# Fitting a minibinder to an acyl-CoA N-acyltransferase

A lone tryptophan sits among the strand residues of this binding site, along with a tyrosine, a leucine and a glutamate. Helices and loops supply the rest of the surface. The target is an acyl-CoA N-acyltransferase from Pseudomonadota, and its partner is a 70-residue minibinder.

Target sequence: MQRNTQPSFNTNHLTLRPRRLSDLEECLRMDRDPEVTRFVQGPWHKPSAHRSFVVERIEQVYPSGLGYWTIRDRETEKFYGWVLLIPYHVLKPEVEIGWRLVRDAWGKGVATEAAKIILEHGLNTVGLPRIVADIDPQNIASARVAEKIGMKYVEDRILGGSKFLSFQSRSIVAV

Starting binder: MKEVKLNEEEIERARRFLKNGEFEALYEFYREVAASKGPEKFSTDGFFAQMKEYSDDEELIEKLIIYFRF

Structure prediction before any mutation:
Amino acid sequence: MQRNTQPSFNTNHLTLRPRRLSDLEECLRMDRDPEVTRFVQGPWHKPSAHRSFVVERIEQVYPSGLGYWTIRDRETEKFYGWVLLIPYHVLKPEVEIGWRLVRDAWGKGVATEAAKIILEHGLNTVGLPRIVADIDPQNIASARVAEKIGMKYVEDRILGGSKFLSFQSRSIVAV
Amino acid sequence: MKEVKLNEEEIERARRFLKNGEFEALYEFYREVAASKGPEKFSTDGFFAQMKEYSDDEELIEKLIIYFRF
């Protein structure tokens, strides 16, 4: 018996749908563009480890309402990337929001449109008290997206010897 | 409990991969070992938990976790 309450969303220009195995090859191809993964480490150049990792992430059962969503054009179904809302695991007891887009989707407001709906979903529907985005300081575009969806810079964090700008948003209804 | 039990030789190999920063090789090695020892079920959280048991270097463990963050 599978319990998956991860909803889909339609926005003005996008369809957001729970990521599934049929999305695998597009996700792998996106990650292998070095400009897309410029500010994130990962197994992008080791095909076997990369594939195994993405498959595991797609098949992982997240807490209700959390996970990865693919981002597709609402009219053409063209793959633009994904947005995530997942537990921060063993690092922090927090839930994080993040996004990754194919290069063709940059500069068109796609990340902002997708992440805004997911942030609102996390705070208002899932009822999370707080959501974080820890962003490489040189990743100006992602920091800008975090600001545009209403997150606020709170502090610098050092994780694994690397510095991140921590943006956070809190639910005012959680009180 | 889905804990994978590595023997001493396997632990030594995992420690070498970890110390050398060979995170992809470590990940694949652990997946292969997990598969050989039971029907289930590799998980990334389980992998991180076991690597944390094998190293006192907290920064290195954080690097591993960040490497497989997304």

Every structure and every shift in binding here comes from computation, not experiment. Substitutions are always in the binder, and each variant is built on and compared with the current lead, initially the starting design.

## 1. Positions 42, 63 and 69

Binder Phe42 rests against target Glu56, and Lys63 against target Gly160. Arg69 forms a salt bridge with target Glu96 and hydrogen-bonds to target Arg57 and Asp134. What follows from p.Phe42Asn, p.Lys63Asn and p.Arg69Gln?

Prediction: The variant scores far below the current lead and cannot be placed reliably. Losing the salt bridge is a plausible cause, although no substitution is isolated.

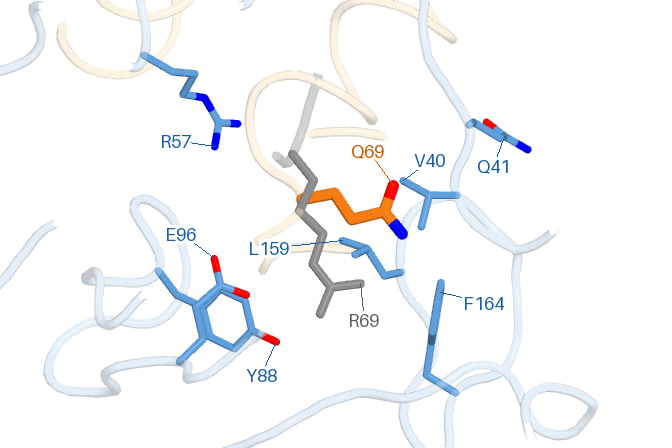
Binder p.Arg69Gln, with the old side chain gray, the new one orange, and target residues including Arg57, Tyr88 and Glu96 blue. The close-ups each come from a single predicted structure, whose polar contacts are dashed; the discussion ignores those that don't recur across predictions.

## 2. Positions 24, 59 and 68

Binder Glu24 touches target Pro43, Lys46 and Ala49, Glu59 meets target Gly160 and Gly161, and Phe68 lies against target Pro43 and Phe53. How do p.Glu24Lys, p.Glu59Asp and p.Phe68Leu fare?

Prediction: Computed affinity decreases sharply, and the binding geometry is uncertain. Repulsion from target Lys46 may contribute, as may the missing aromatic ring.

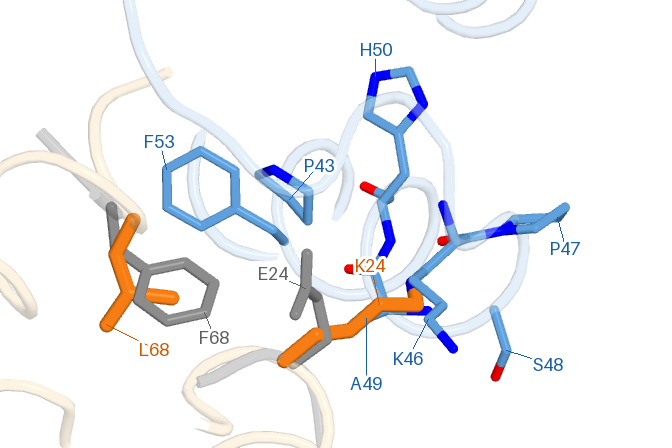
Binder p.Glu24Lys and p.Phe68Leu, overlaid on the earlier pose beside target Pro43, Lys46 and Phe53.

## 3. Positions 62, 63 and 65

In binder helix 4, Glu62 touches target Leu91 and hydrogen-bonds to the backbone of target Gly160, which Lys63 also contacts. Ile65 covers target Val90 and Leu91. What about p.Glu62Lys, p.Lys63Tyr and p.Ile65Gln?

Prediction: The effect is strongly negative, with no dependable model of the complex. Removing a hydrogen-bond acceptor and making a hydrophobic contact polar could both be costly.

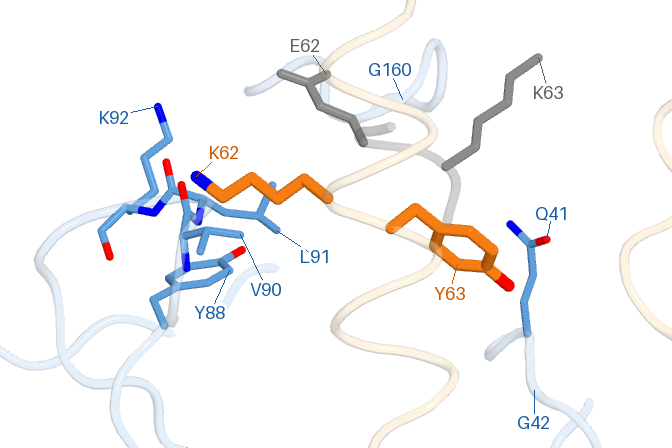
Binder p.Lys63Tyr and p.Glu62Lys, superimposed on the earlier pose near target Val90, Leu91 and Gly160.

## 4. Positions 25 and 28

In binder helix 2, Ala25 has no lasting partner, while Glu28 touches target Ala49 and hydrogen-bonds to its backbone. What do p.Ala25Asp and p.Glu28Leu do?

Prediction: Modelled affinity increases, and this variant becomes the current lead. Asp25 forms a salt bridge with target Lys46, while Leu28 settles against target Lys46, Ser48 and Ala49. A lysine offers both a charged tip and a nonpolar stem, so either substitution could be helping.

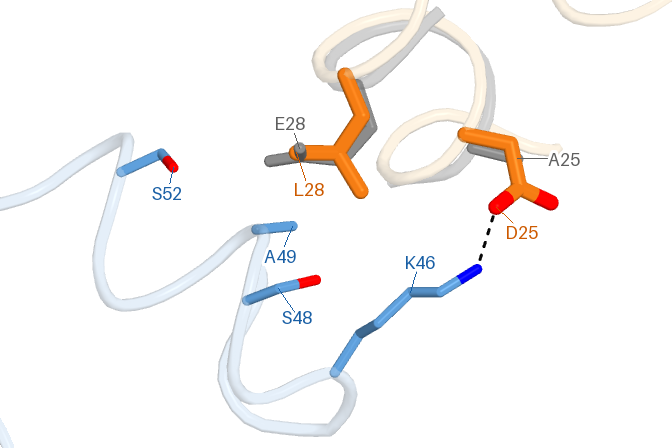
Binder p.Glu28Leu and p.Ala25Asp with target Lys46, Ser48, Ala49 and Ser52.

## 5. Positions 27 and 45

Binder Tyr27 lies against target Ser52 and Phe53, and Asp45, in helix 3, grazes target His89. Which way do p.Tyr27Thr and p.Asp45Asn move the design?

Prediction: It scores far below the current lead. Asn45 gains a hydrogen bond to target His89, but Thr27 makes no steady contact and binder Ile65 loses target Leu91. Threonine is probably too short to reach the target helix.

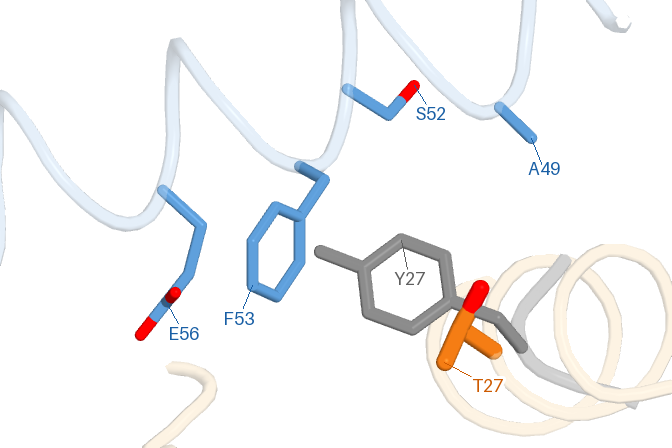
Binder p.Tyr27Thr with target Ala49, Ser52, Phe53 and Glu56.

## 6. Positions 31 and 69

Binder Arg31, in helix 2, leans on target Ser52, while Arg69, in the C-terminal tail, pairs with target Glu96. What happens with p.Arg31Leu and p.Arg69Asn?

Prediction: Expected affinity decreases steeply, and no convincing arrangement emerges. Again a neutral amide replaces Arg69, which suggests, without proving, that its charge matters.

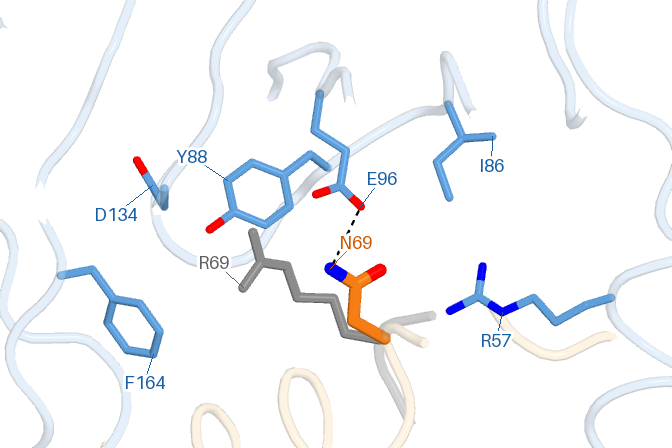
Binder p.Arg69Asn near target Arg57, Glu96 and Asp134.

## 7. Positions 45 and 68

Binder Asp45 skims target His89. Phe68, besides its ring contacts, makes a backbone hydrogen bond to target Arg57. What should we expect of p.Asp45Asn with p.Phe68Pro?

Prediction: The effect is large and negative, leaving the binder's placement unresolved. Proline removes the aromatic ring and restricts the backbone, possibly distorting the tail.

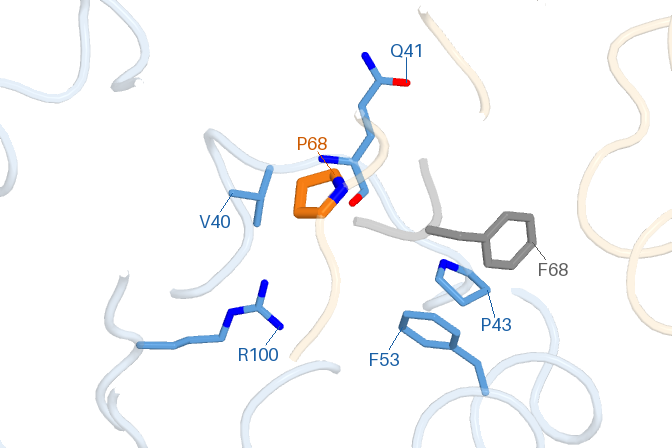
Binder p.Phe68Pro, laid over the earlier pose near target Pro43, Phe53 and Arg100.

## 8. Positions 45 and 68 again

With the same starting contacts, binder Asp45 near target His89 and Phe68 on target Pro43 and Phe53, how do p.Asp45Asn and p.Phe68Leu compare?

Prediction: This pair scores below the current lead. Leu68 keeps only target Phe53, and binder Ile65 loses target Leu91. Target His89 gains a hydrogen bond from Asn45 and packing from binder Phe48, apparently too little to compensate.

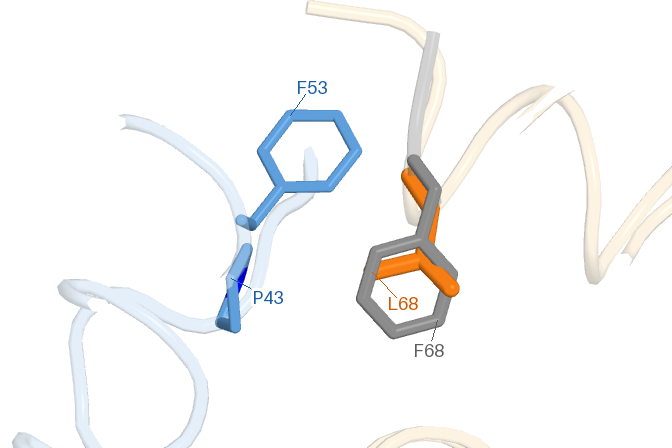
Binder p.Phe68Leu with target Pro43 and Phe53.

## 9. Positions 45, 67 and 68

Binder Tyr67 ends helix 4, spanning target Gln41, Gly42 and Pro43 and hydrogen-bonding to the glycine's backbone. Asp45 still brushes target His89, and Phe68 meets target Pro43 and Phe53. What comes of p.Asp45Ala, p.Tyr67Phe and p.Phe68Gln?

Prediction: Computed affinity decreases greatly, and the new contacts cannot be trusted. Phe68 is a suspect, since every variant replacing it falls behind, though always alongside other substitutions.

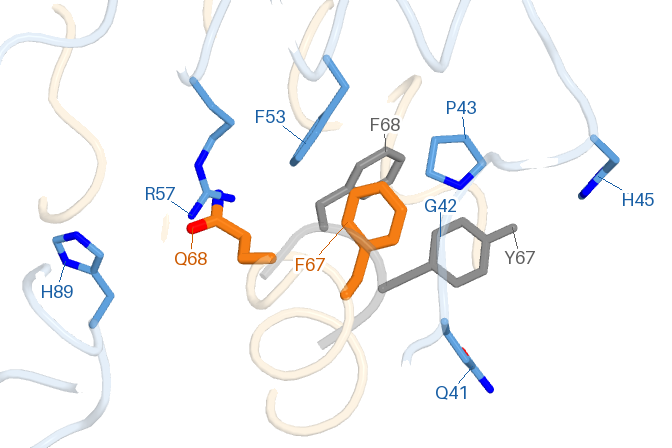
Binder p.Tyr67Phe and p.Phe68Gln near target Gly42, Pro43 and Phe53.

## 10. Positions 27 and 63

Binder Tyr27 contacts target Ser52 and Phe53, and Lys63 contacts target Gly160. Where do p.Tyr27Asn and p.Lys63Ile land?

Prediction: They score far below the current lead, without a well-defined complex. A small polar side chain at position 27 probably cannot replace the ring's packing.

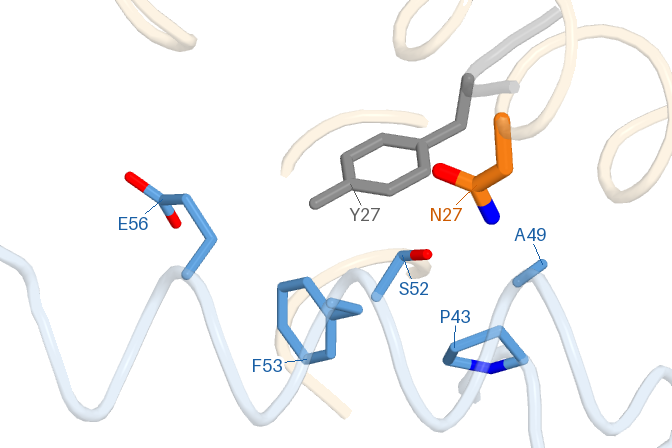
Binder p.Tyr27Asn, overlaid on the earlier pose by target Ser52, Phe53 and Glu56.

## 11. Positions 27, 28 and 67

Binder Tyr27 and Leu28 face the target stretch from Lys46 to Phe53, while Tyr67 covers the loop around target Gly42. What is the effect of p.Tyr27Leu, p.Leu28Phe and p.Tyr67Ala?

Prediction: It is strongly negative, and the binder's position is unclear. Losing both tyrosines may leave gaps, and Phe28 may crowd its neighbours.

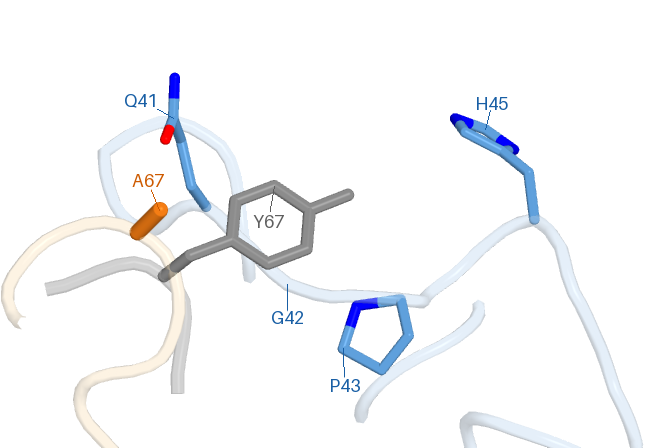
Binder p.Tyr67Ala with target Gln41, Gly42, Pro43 and His45.

## 12. Positions 24 and 67

Binder Glu24 sits against target Pro43, Lys46 and Ala49, and Tyr67 against target Gln41 through Pro43. How does the design respond to p.Glu24Asp and p.Tyr67His?

Prediction: The effect is positive, and both substitutions pass into the current lead. Asp24 retains the same partners, while His67 packs only against target Gly42. These contacts do not explain the gain.

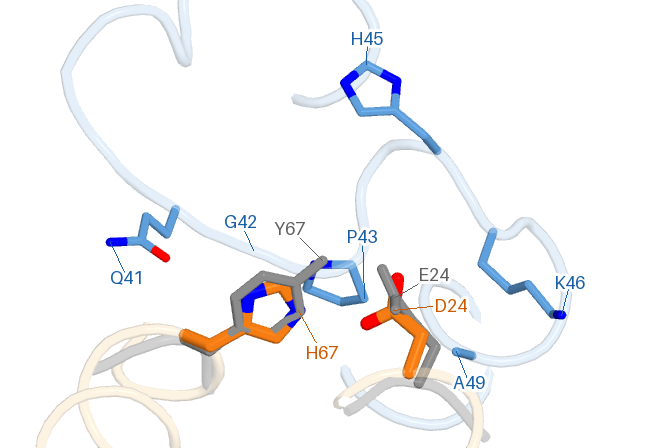
Binder p.Glu24Asp and p.Tyr67His near target Gly42, Pro43, Lys46 and Ala49.

## 13. Positions 62 and 69

Binder Glu62 hydrogen-bonds to the backbone of target Gly160, and Arg69 engages target Arg57, Glu96 and Asp134. What do p.Glu62Asp and p.Arg69Lys bring?

Prediction: Modelled affinity decreases. Asp62 loses its hydrogen bond and only grazes the target. Lys69 keeps target Arg57 and Glu96 and adds Tyr88, but loses the bond to target Asp134. With both charges preserved, reach and hydrogen-bond geometry are the likely difference.

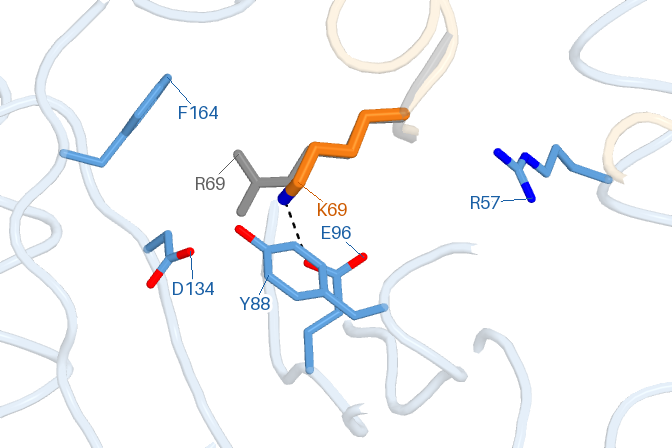
Binder p.Arg69Lys near target Arg57, Tyr88, Glu96 and Asp134.

## 14. Positions 66 and 70

Binder Ile66 touches target Leu159 and Phe164. The terminal Phe70 nestles among target Val40, Trp82, Leu84 and Glu96, its backbone hydrogen-bonded to target Tyr68. What about p.Ile66Val and p.Phe70Asn?

Prediction: Expected affinity is about unchanged, and the current lead stays. Val66 keeps only target Leu159, and binder Glu59 loses target Gly161. Asn70 touches target Leu84 and hydrogen-bonds to target Tyr68, suggesting that this pocket tolerates a polar occupant.

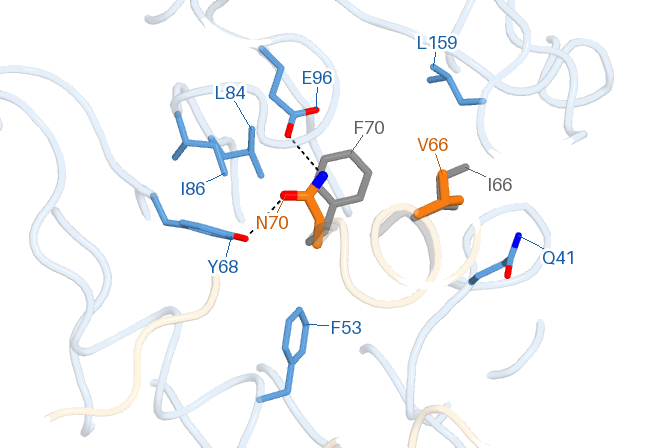
Binder p.Phe70Asn and p.Ile66Val near target Tyr68, Leu84, Glu96 and Leu159.

## 15. Positions 13, 31 and 70

Binder Arg13, in helix 1, has no regular target partner. Arg31 touches target Ser52, and Phe70 occupies the pocket at target Trp82. How do p.Arg13Lys, p.Arg31Ile and p.Phe70His perform?

Prediction: The variant scores above the current lead and replaces it. Lys13 stays off the interface, and Ile31 just brushes target Ser52. His70 keeps the backbone bond to target Tyr68, lies against target Trp82, Leu84 and Glu96, and adds a hydrogen bond to that glutamate. A ring that also donates a hydrogen bond may suit this partly polar pocket, though the other substitutions could contribute.

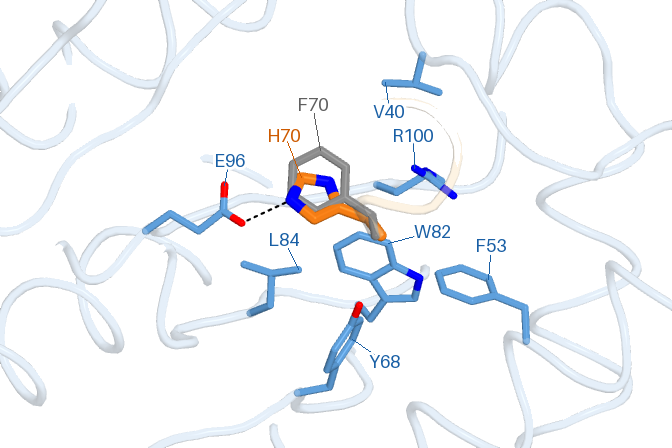
Binder p.Phe70His near target Tyr68, Trp82, Leu84 and Glu96.

## 16. Positions 15 and 46

Neither Arg15 in binder helix 1 nor Gly46 in binder helix 3 contacts the target consistently. What results from p.Arg15Leu and p.Gly46Ala?

Prediction: The effect is roughly neutral, and neither substitution is kept. Both new residues remain without steady target contacts, which probably accounts for this.

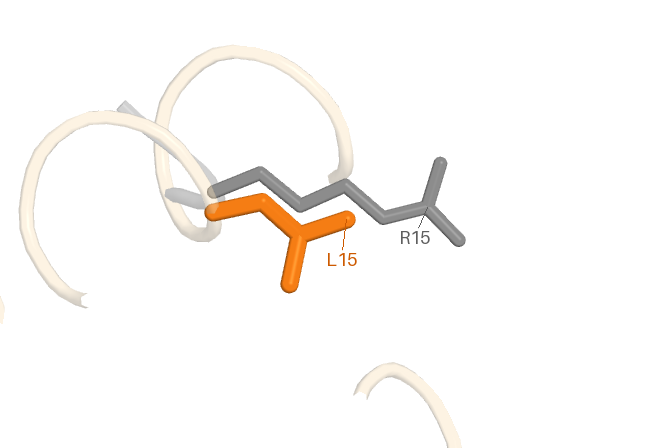
Binder p.Arg15Leu, with no target residue near enough to draw.

## What this target wants

The best design is variant 15, which scores far above the start and has a confidently predicted interface. It carries p.Arg13Lys, p.Glu24Asp, p.Ala25Asp, p.Glu28Leu, p.Arg31Ile, p.Tyr67His and p.Phe70His.

Final binder: MKEVKLNEEEIEKARRFLKNGEFDDLYLFYIEVAASKGPEKFSTDGFFAQMKEYSDDEELIEKLIIHFRH

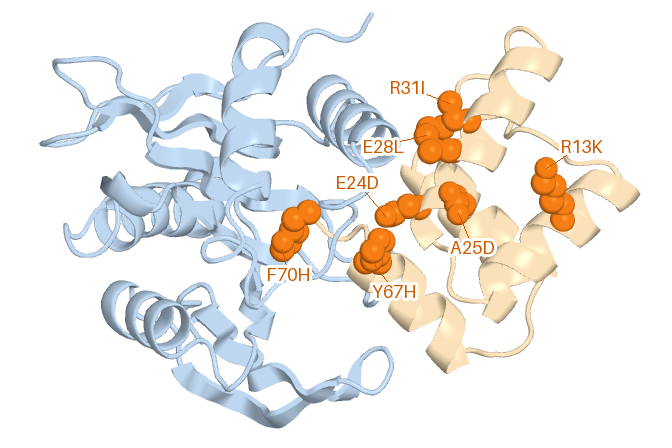
The whole final complex, with the target pale blue, the binder pale orange and side chains that differ from the start as orange spheres.

Because substitutions always come in groups here, preferences at single positions are inferences. In the binder's tail, the predictions favor an aromatic ring at 68 against target Pro43 and Phe53, arginine at 69 for target Glu96 and Asp134, and histidine at the more tolerant position 70, beside target Trp82.

On binder helix 2, they favor aspartates at 24 and 25 and leucine at 28 around target Lys46, with tyrosine at 27 reaching target Phe53. On helix 4, they favor glutamate at 62 for the backbone of target Gly160, hydrophobic side chains at 65 and 66 for target Val90, Leu91 and Leu159, and histidine at 67 by target Gly42. Binder Phe42 and Thr44 retain their contacts with target Glu56.

The changes to avoid are those accompanying lower predicted affinity: removing the ring at binder position 27 or 68, replacing Arg69 even with lysine, shortening Glu62, or reversing the charge at 24 or 62. An added hydrogen bond to target His89 does not appear to repay packing lost elsewhere.